Interviewer: What is the target, and where does the binder sit?

Designer: It is a Bacteroidota protein containing a group II intron maturase-specific domain. The binder, a nanobody, sits on a mostly helical surface mixing hydrophobic, polar and positively charged side chains. All structures and outcomes here are computed, with no experimental check.

Interviewer: The target sequence is: MSKITGKLFLGFDCAISISSKKRIAEKMKELDIVYLTHKSIVGVAQFLEPYIRGWVNYYGKFRLSALNPVFQLLKRRLVMWARKRYKRYKTSLNRAHDWLERVRAQFPGLFYHWRLGFY

The starting nanobody is: EVQLVESGGGLVQPGRSLTLSCAASGFTDDDDIYGWYRQAPGKQRELVAAISTTGSVVIDSVRGRFTISRDNAKNSIYLQMNSLRPEDTALYYCARTVLLGPSGDGMDYWGQGTQVTVSS

The two are predicted to dock like this:
Amino acid sequence: MSKITGKLFLGFDCAISISSKKRIAEKMKELDIVYLTHKSIVGVAQFLEPYIRGWVNYYGKFRLSALNPVFQLLKRRLVMWARKRYKRYKTSLNRAHDWLERVRAQFPGLFYHWRLGFY
Amino acid sequence: EVQLVESGGGLVQPGRSLTLSCAASGFTDDDDIYGWYRQAPGKQRELVAAISTTGSVVIDSVRGRFTISRDNAKNSIYLQMNSLRPEDTALYYCARTVLLGPSGDGMDYWGQGTQVTVSS
Repeated sequence: MSKITGKLFLGFDCAISISSKKRIAEKMKELDIVYLTHKSIVGVAQFLEPYIRGWVNYYGKFRLSALNPVFQLLKRRLVMWARKRYKRYKTSLNRAHDWLERVRAQFPGLFYHWRLGFY
Repeated sequence: EVQLVESGGGLVQPGRSLTLSCAASGFTDDDDIYGWYRQAPGKQRELVAAISTTGSVVIDSVRGRFTISRDNAKNSIYLQMNSLRPEDTALYYCARTVLLGPSGDGMDYWGQGTQVTVSS
């Protein structure tokens, strides 16, 4: 009864475990996201889409908000990617971050997780 | 100056296909993003597909049915729409975003739109 309605027992692991977060972080390193500088942001989004879908499908079964730390880590990787791709952002984390937010504002569905409300 | 001119819209029956075209003027930059957006009555404008020199994406509701493509020789962007459904009815806009424009941050350019109506 109450377990079916989403009480704490059904959300017994509502957040992604520390080890799961580490596995995803290692996968992001394997994918070499920061160094995909031969791709545009659209190319990066296309490349990452199956991985983002996999993380959502496998780790987000109970509550999507549990993936917030994963997608904050991905955001940091994309900001670093922007700093590597664009010389004008090389020394400015804030400008690279603002640029990525501008992309999201202009193309709110470019990345799969943006379509789900993760920023 | 950047100008975007859409064409190819029309009234079609469900299940049929249309190809939208967007003729763009101006030079091409690796950072330029072209997109197709649509706005249905009573709804907000939504991204349908985006393309760059190194990749393309479409939204979930049109995956497997719509394909975006680019012809650099004609400076044109296309949206191939197959298996059209009534919910695809909308005003379709071509857009170009110059993310690293002269002001250093970017500019958006929009066409006037072409109507697609899918009904019996």

Numbering runs sequentially along each chain. What does the binder mutation Gly55→Ile do?

Designer: Gly55, in CDR2, grazes target Val42, Gly43 and Gln46. The mutation is predicted to impair binding severely. The mutant has no reliable placement, perhaps because this turn needs glycine's small size or flexibility.

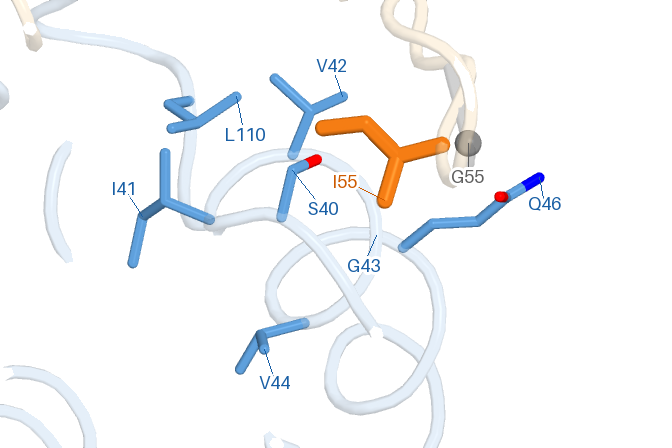
Gly55→Ile is overlaid on the earlier pose, old residue gray, new orange, and target residues including Val42, Gly43 and Gln46 blue. Dashes in these pictures mark polar contacts in a single prediction; the text follows the consensus of the predictions, so the two can differ.

Interviewer: And Ser52→Val?

Designer: This CDR2 serine hydrogen-bonds to target Ser40 and rests against Val42. Predicted binding is greatly impaired, and the pose becomes uncertain. Valine lacks the hydroxyl, which probably matters here.

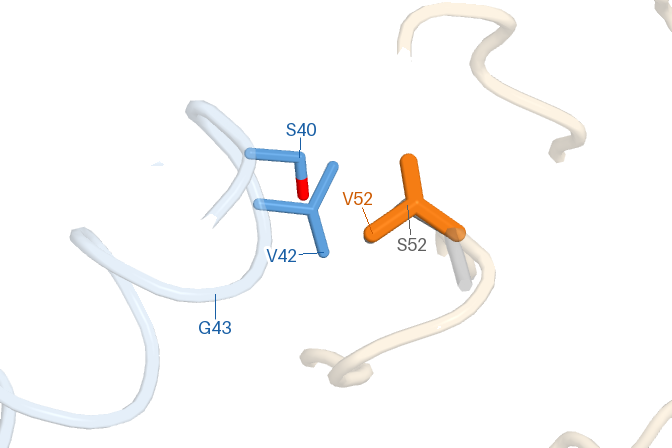
Ser52→Val is shown beside target Ser40, Val42 and Gly43.

Interviewer: What about Ile59→Val?

Designer: Ile59, in CDR2, only brushes target Arg115. Binding is predicted to stay about the same, so isoleucine stays. Valine makes no lasting contact, while binder Ala50 meets target Phe107.

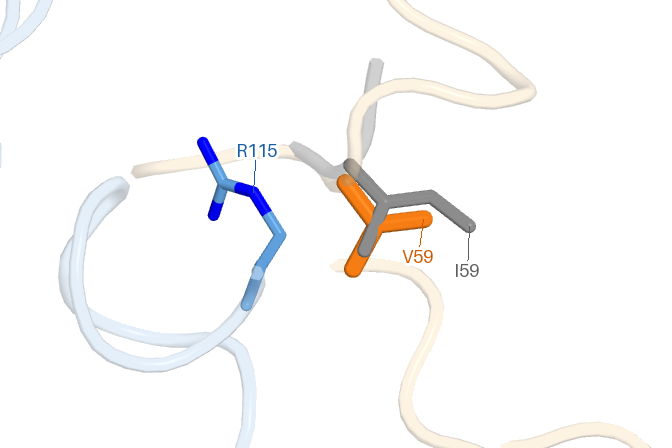
Ile59→Val is shown with target Arg115.

Interviewer: How does Ser52→Lys + Ser56→Glu + Asp105→Leu + Asp108→Glu fare?

Designer: In CDR2, Ser52 hydrogen-bonds to target Ser40, and Ser56's backbone to target Gln46. In CDR3, Asp105 forms a salt bridge with target Arg102, and Asp108 touches target Gln106. The set is predicted to impair binding sharply. No dependable pose emerges; losing Ser52 may suffice, but the effects cannot be separated.

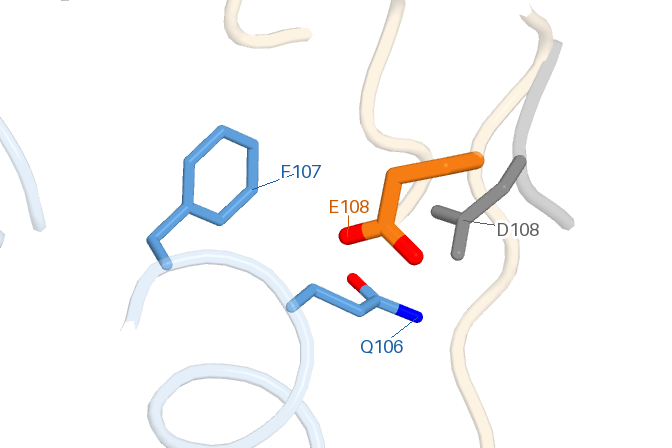
Asp108→Glu is overlaid on the earlier pose near target Gln106 and Phe107.

Interviewer: And Asp31→Phe + Ile51→Val + Ile59→Glu + Asp105→Glu?

Designer: Asp31, in CDR1, pairs with target Arg85 and hydrogen-bonds to Tyr86. Binder Ile51 and Ile59 skim target Val42 and Arg115 respectively, while Asp105 pairs with target Arg102. Modelled binding is heavily impaired, with no clear pose. Removing Asp31's charge is one plausible cause.

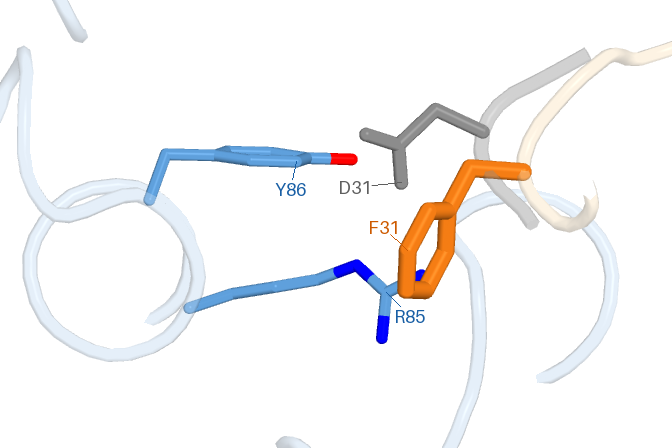
Asp31→Phe is overlaid on the earlier pose beside target Arg85 and Tyr86.

Interviewer: What happens with Gly106→Phe?

Designer: Gly106, in CDR3, has no consistent partner. Phenylalanine is predicted to improve binding, making this mutant the running best. The ring lies against target Trp99, Arg102, Val103 and Gln106. Burying that surface probably outweighs losing binder Tyr37's hydrogen bond to target Gln106 and binder Leu99's contact with target Val103.

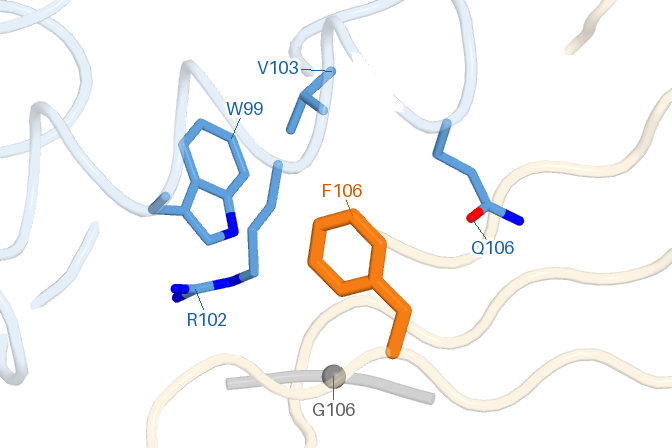
Gly106→Phe is shown with target Trp99, Arg102, Val103 and Gln106.

Interviewer: And Phe106→Asn?

Designer: Replacing the ring on that patch is predicted to impair binding. Asparagine only skims target Arg102, Val103 and Gln106, and seems too small and polar, even though binder Tyr37 regains its hydrogen bond.

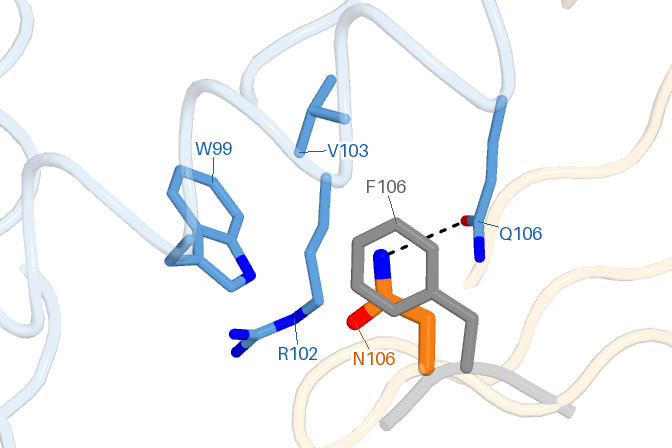
Phe106→Asn is shown with target Trp99, Arg102, Val103 and Gln106.

Interviewer: What of Asp31→Pro + Gly55→Ser + Asp105→Glu + Phe106→Trp?

Designer: Asp31 holds target Arg85 and Tyr86, Gly55 grazes target Gly43, Asp105 now lacks a stable partner, and Phe106 covers the target's Trp99 patch. Together the mutations are predicted to impair binding greatly. The pose is unreliable, and tryptophan cannot be judged separately.

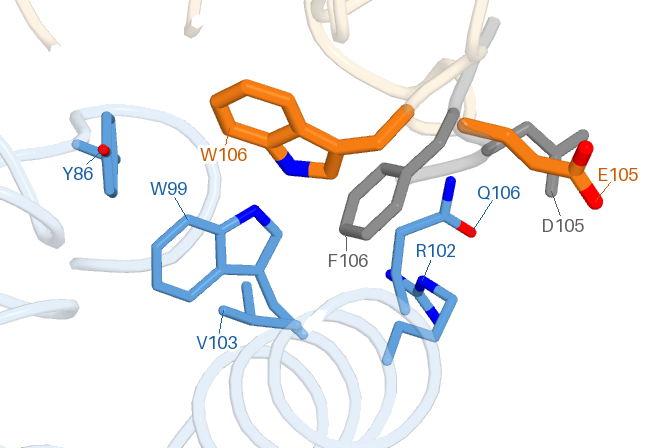
Phe106→Trp + Asp105→Glu is overlaid on the earlier pose near target Trp99 and Arg102.

Interviewer: And Thr54→Trp + Gly101→Glu + Ser103→Tyr + Phe106→Gln?

Designer: Thr54, in CDR2, touches target Lys39 and hydrogen-bonds to Ser40. In CDR3, Gly101's backbone bonds to target Arg88, Ser103 brushes that arginine, and Phe106 covers its patch. Computed binding is severely impaired, without a trustworthy pose. Losing both the hydroxyl at 54 and the ring at 106 may contribute.

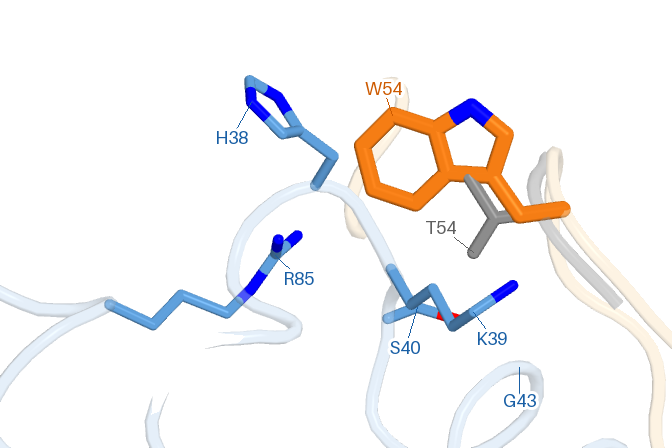
Thr54→Trp is shown near target His38, Lys39 and Ser40.

Interviewer: What does Pro102→Tyr do?

Designer: This CDR3 proline lightly touches target Arg88. The mutation is predicted to improve binding and joins the running best. Tyrosine finds no lasting partner; binder Tyr37 regains its bond to target Gln106, and binder Gly101 loses its bond to target Arg88. The contacts don't clearly explain the gain.

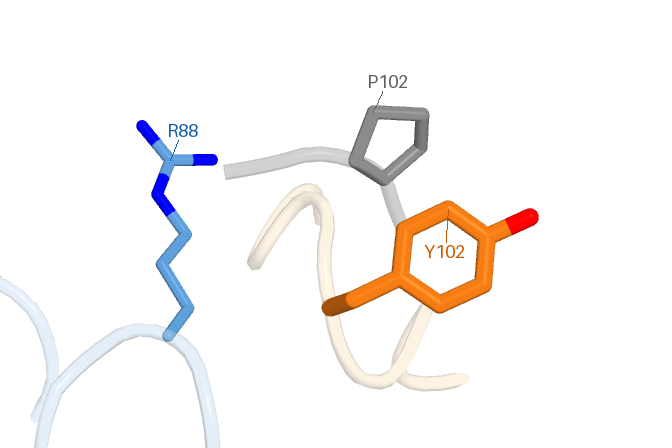
Pro102→Tyr is shown near target Arg88, with the old binder overlaid on the new pose.

Interviewer: And Thr97→Ser?

Designer: Thr97, in CDR3, hydrogen-bonds to target Gln106 and nestles against it and Phe107. Serine is predicted to impair binding strongly. It keeps no stable contact, suggesting that threonine's methyl group seats this position.

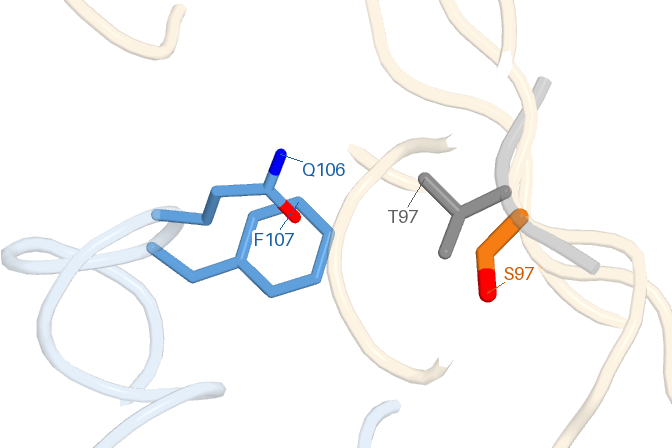
Thr97→Ser is shown beside target Gln106 and Phe107.

Interviewer: How about Ile33→Phe?

Designer: Ile33, in CDR1, lies against target Val42 and Phe107. Predicted binding is greatly impaired. The ring keeps both and reaches target Ile41, but binder Thr97 loses its hydrogen bond. The extra bulk may disturb the surrounding fit.

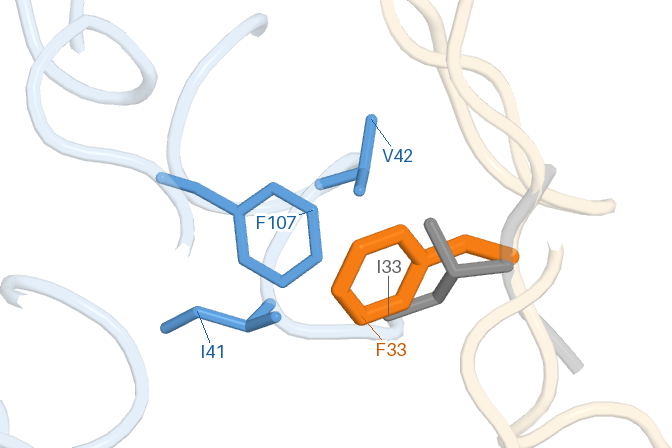
Ile33→Phe is shown with target Ile41, Val42 and Phe107.

Interviewer: And Thr54→Asp + Leu100→Gly + Met107→Pro + Asp108→Leu?

Designer: Thr54 engages target Lys39 and Ser40. In CDR3, Leu100 and Met107 currently lack stable partners, and Asp108 skims target Gln106. The combination is predicted to improve binding and becomes the running best.

Asp54 keeps the hydrogen bonds to target Ser40, Leu108 rests on target Gln106, and Gly100 and Pro107 make only glancing contact. Binder Tyr102's backbone bonds to target Arg88, while binder Thr97's hydrogen bond disappears. Negative charge near target Lys39 and leucine's packing may help, but neither is isolated.

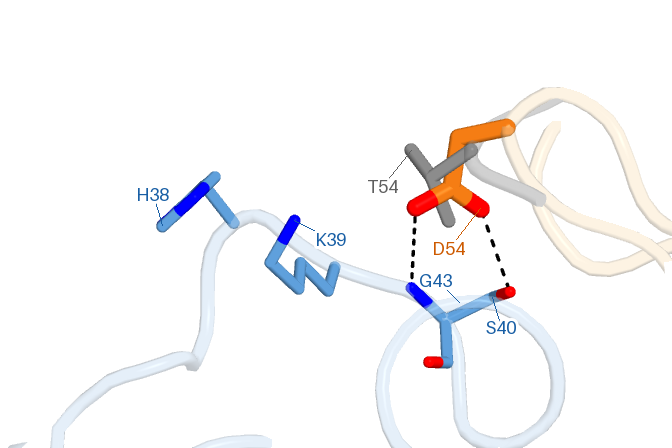
Thr54→Asp is shown near target His38, Lys39 and Ser40.

Interviewer: What about Gly55→Asn + Ser56→Thr + Val57→Asn + Tyr102→Glu?

Designer: Gly55 grazes target Gly43, and Val57, also in CDR2, contacts target Ala45 and Gln46. The Ser56 and Tyr102 backbones bond to target Gln46 and Arg88 respectively. This set is predicted to impair binding severely. Asn55 presses on target Gly43 and Gln46, and Asn57 bonds to target Leu110's backbone, but both earlier backbone bonds go, along with binder Asp54's packing. Crowding at 55 may displace CDR2.

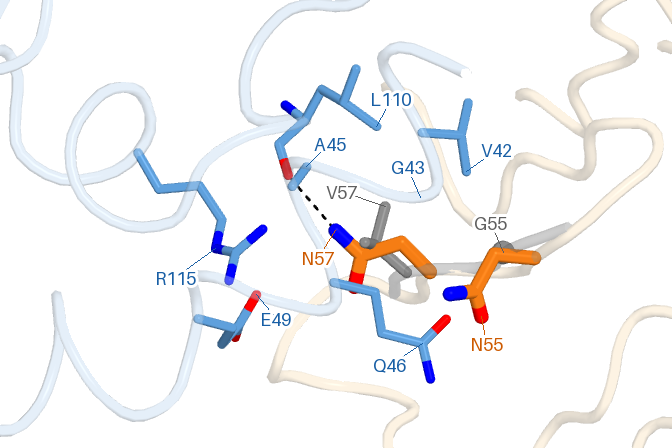
Val57→Asn + Gly55→Asn is shown with target Gly43, Ala45, Gln46 and Leu110.

Interviewer: And Ser56→Thr alone?

Designer: Ser56 bonds to target Gln46 through its backbone. Predicted binding is essentially unchanged, so serine stays. Threonine adds a side-chain hydrogen bond to that glutamine, apparently without net benefit.

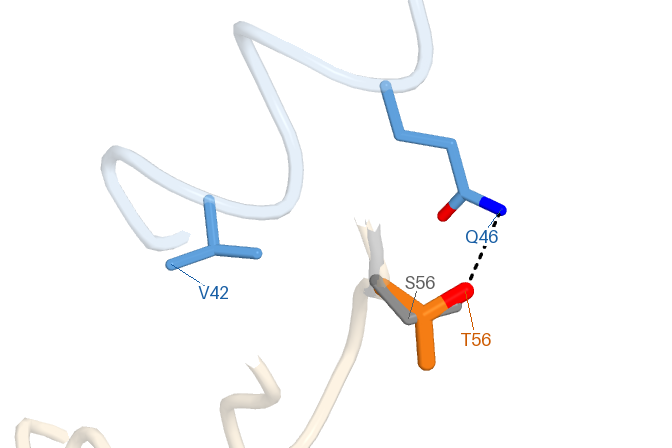
Ser56→Thr is shown beside target Val42 and Gln46.

Interviewer: What about Ser56→Val?

Designer: Starting from that same backbone contact, binding is expected to hold level, and serine again stays. Valine preserves the bond, suggesting that the backbone matters more than the side chain.

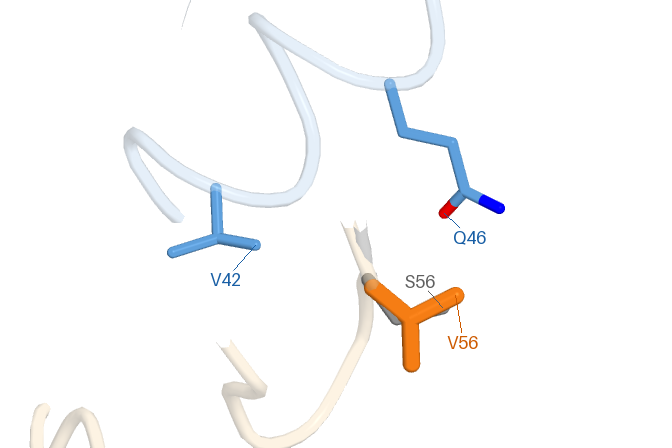
Ser56→Val is shown beside target Val42 and Gln46.

Interviewer: And Gly104→Ala?

Designer: This CDR3 glycine's backbone hydrogen-bonds to target Arg102. Modelled binding hardly changes, and glycine remains. Alanine keeps the bond, so a methyl seems tolerated, although binder Tyr102 loses its bond to target Arg88.

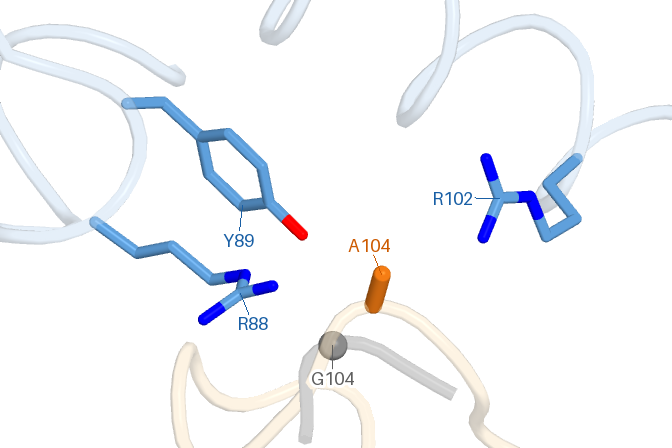
Gly104→Ala is shown with target Arg88, Tyr89 and Arg102.

Interviewer: Which design is best overall?

Designer: The one carrying Thr54→Asp + Leu100→Gly + Pro102→Tyr + Gly106→Phe + Met107→Pro + Asp108→Leu. Together these are predicted to improve binding greatly over the start, with a confidently modelled interface.

Its sequence is: EVQLVESGGGLVQPGRSLTLSCAASGFTDDDDIYGWYRQAPGKQRELVAAISTDGSVVIDSVRGRFTISRDNAKNSIYLQMNSLRPEDTALYYCARTVLGGYSGDFPLYWGQGTQVTVSS

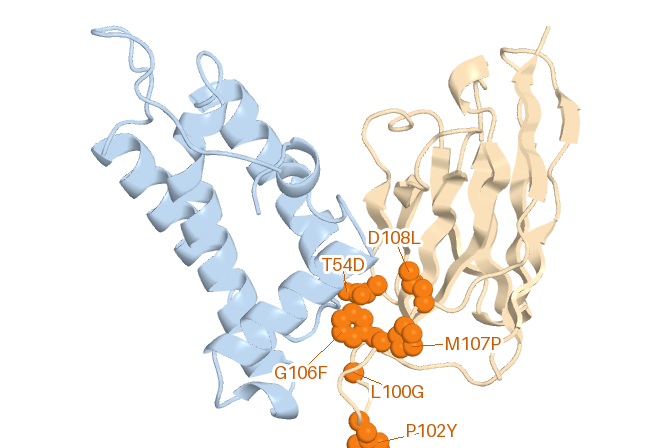
The final complex shows the target in pale blue, the binder in pale orange and the changed side chains as orange spheres.

Interviewer: What does this target want from a binder?

Designer: The predictions favor closely fitted hydrophobic contacts: binder Phe106 and Leu99 against target Trp99 and Val103, and binder Ile33, Thr97 and framework Leu47 around target Phe107. Among polar contacts, they favor binder Ser52 and Asp54 hydrogen-bonding to target Ser40. The best design also keeps salt bridges from binder Asp31 to target Arg85 and from binder Asp60 to target Arg53 and Arg115, though no mutant isolates their value.

On the binder, positions 56, 59 and 104 appear to tolerate modest changes. The predictions argue against replacing Gly55, putting a ring at 33, removing Ser52's hydroxyl or Thr97's methyl, or making position 106 small and polar.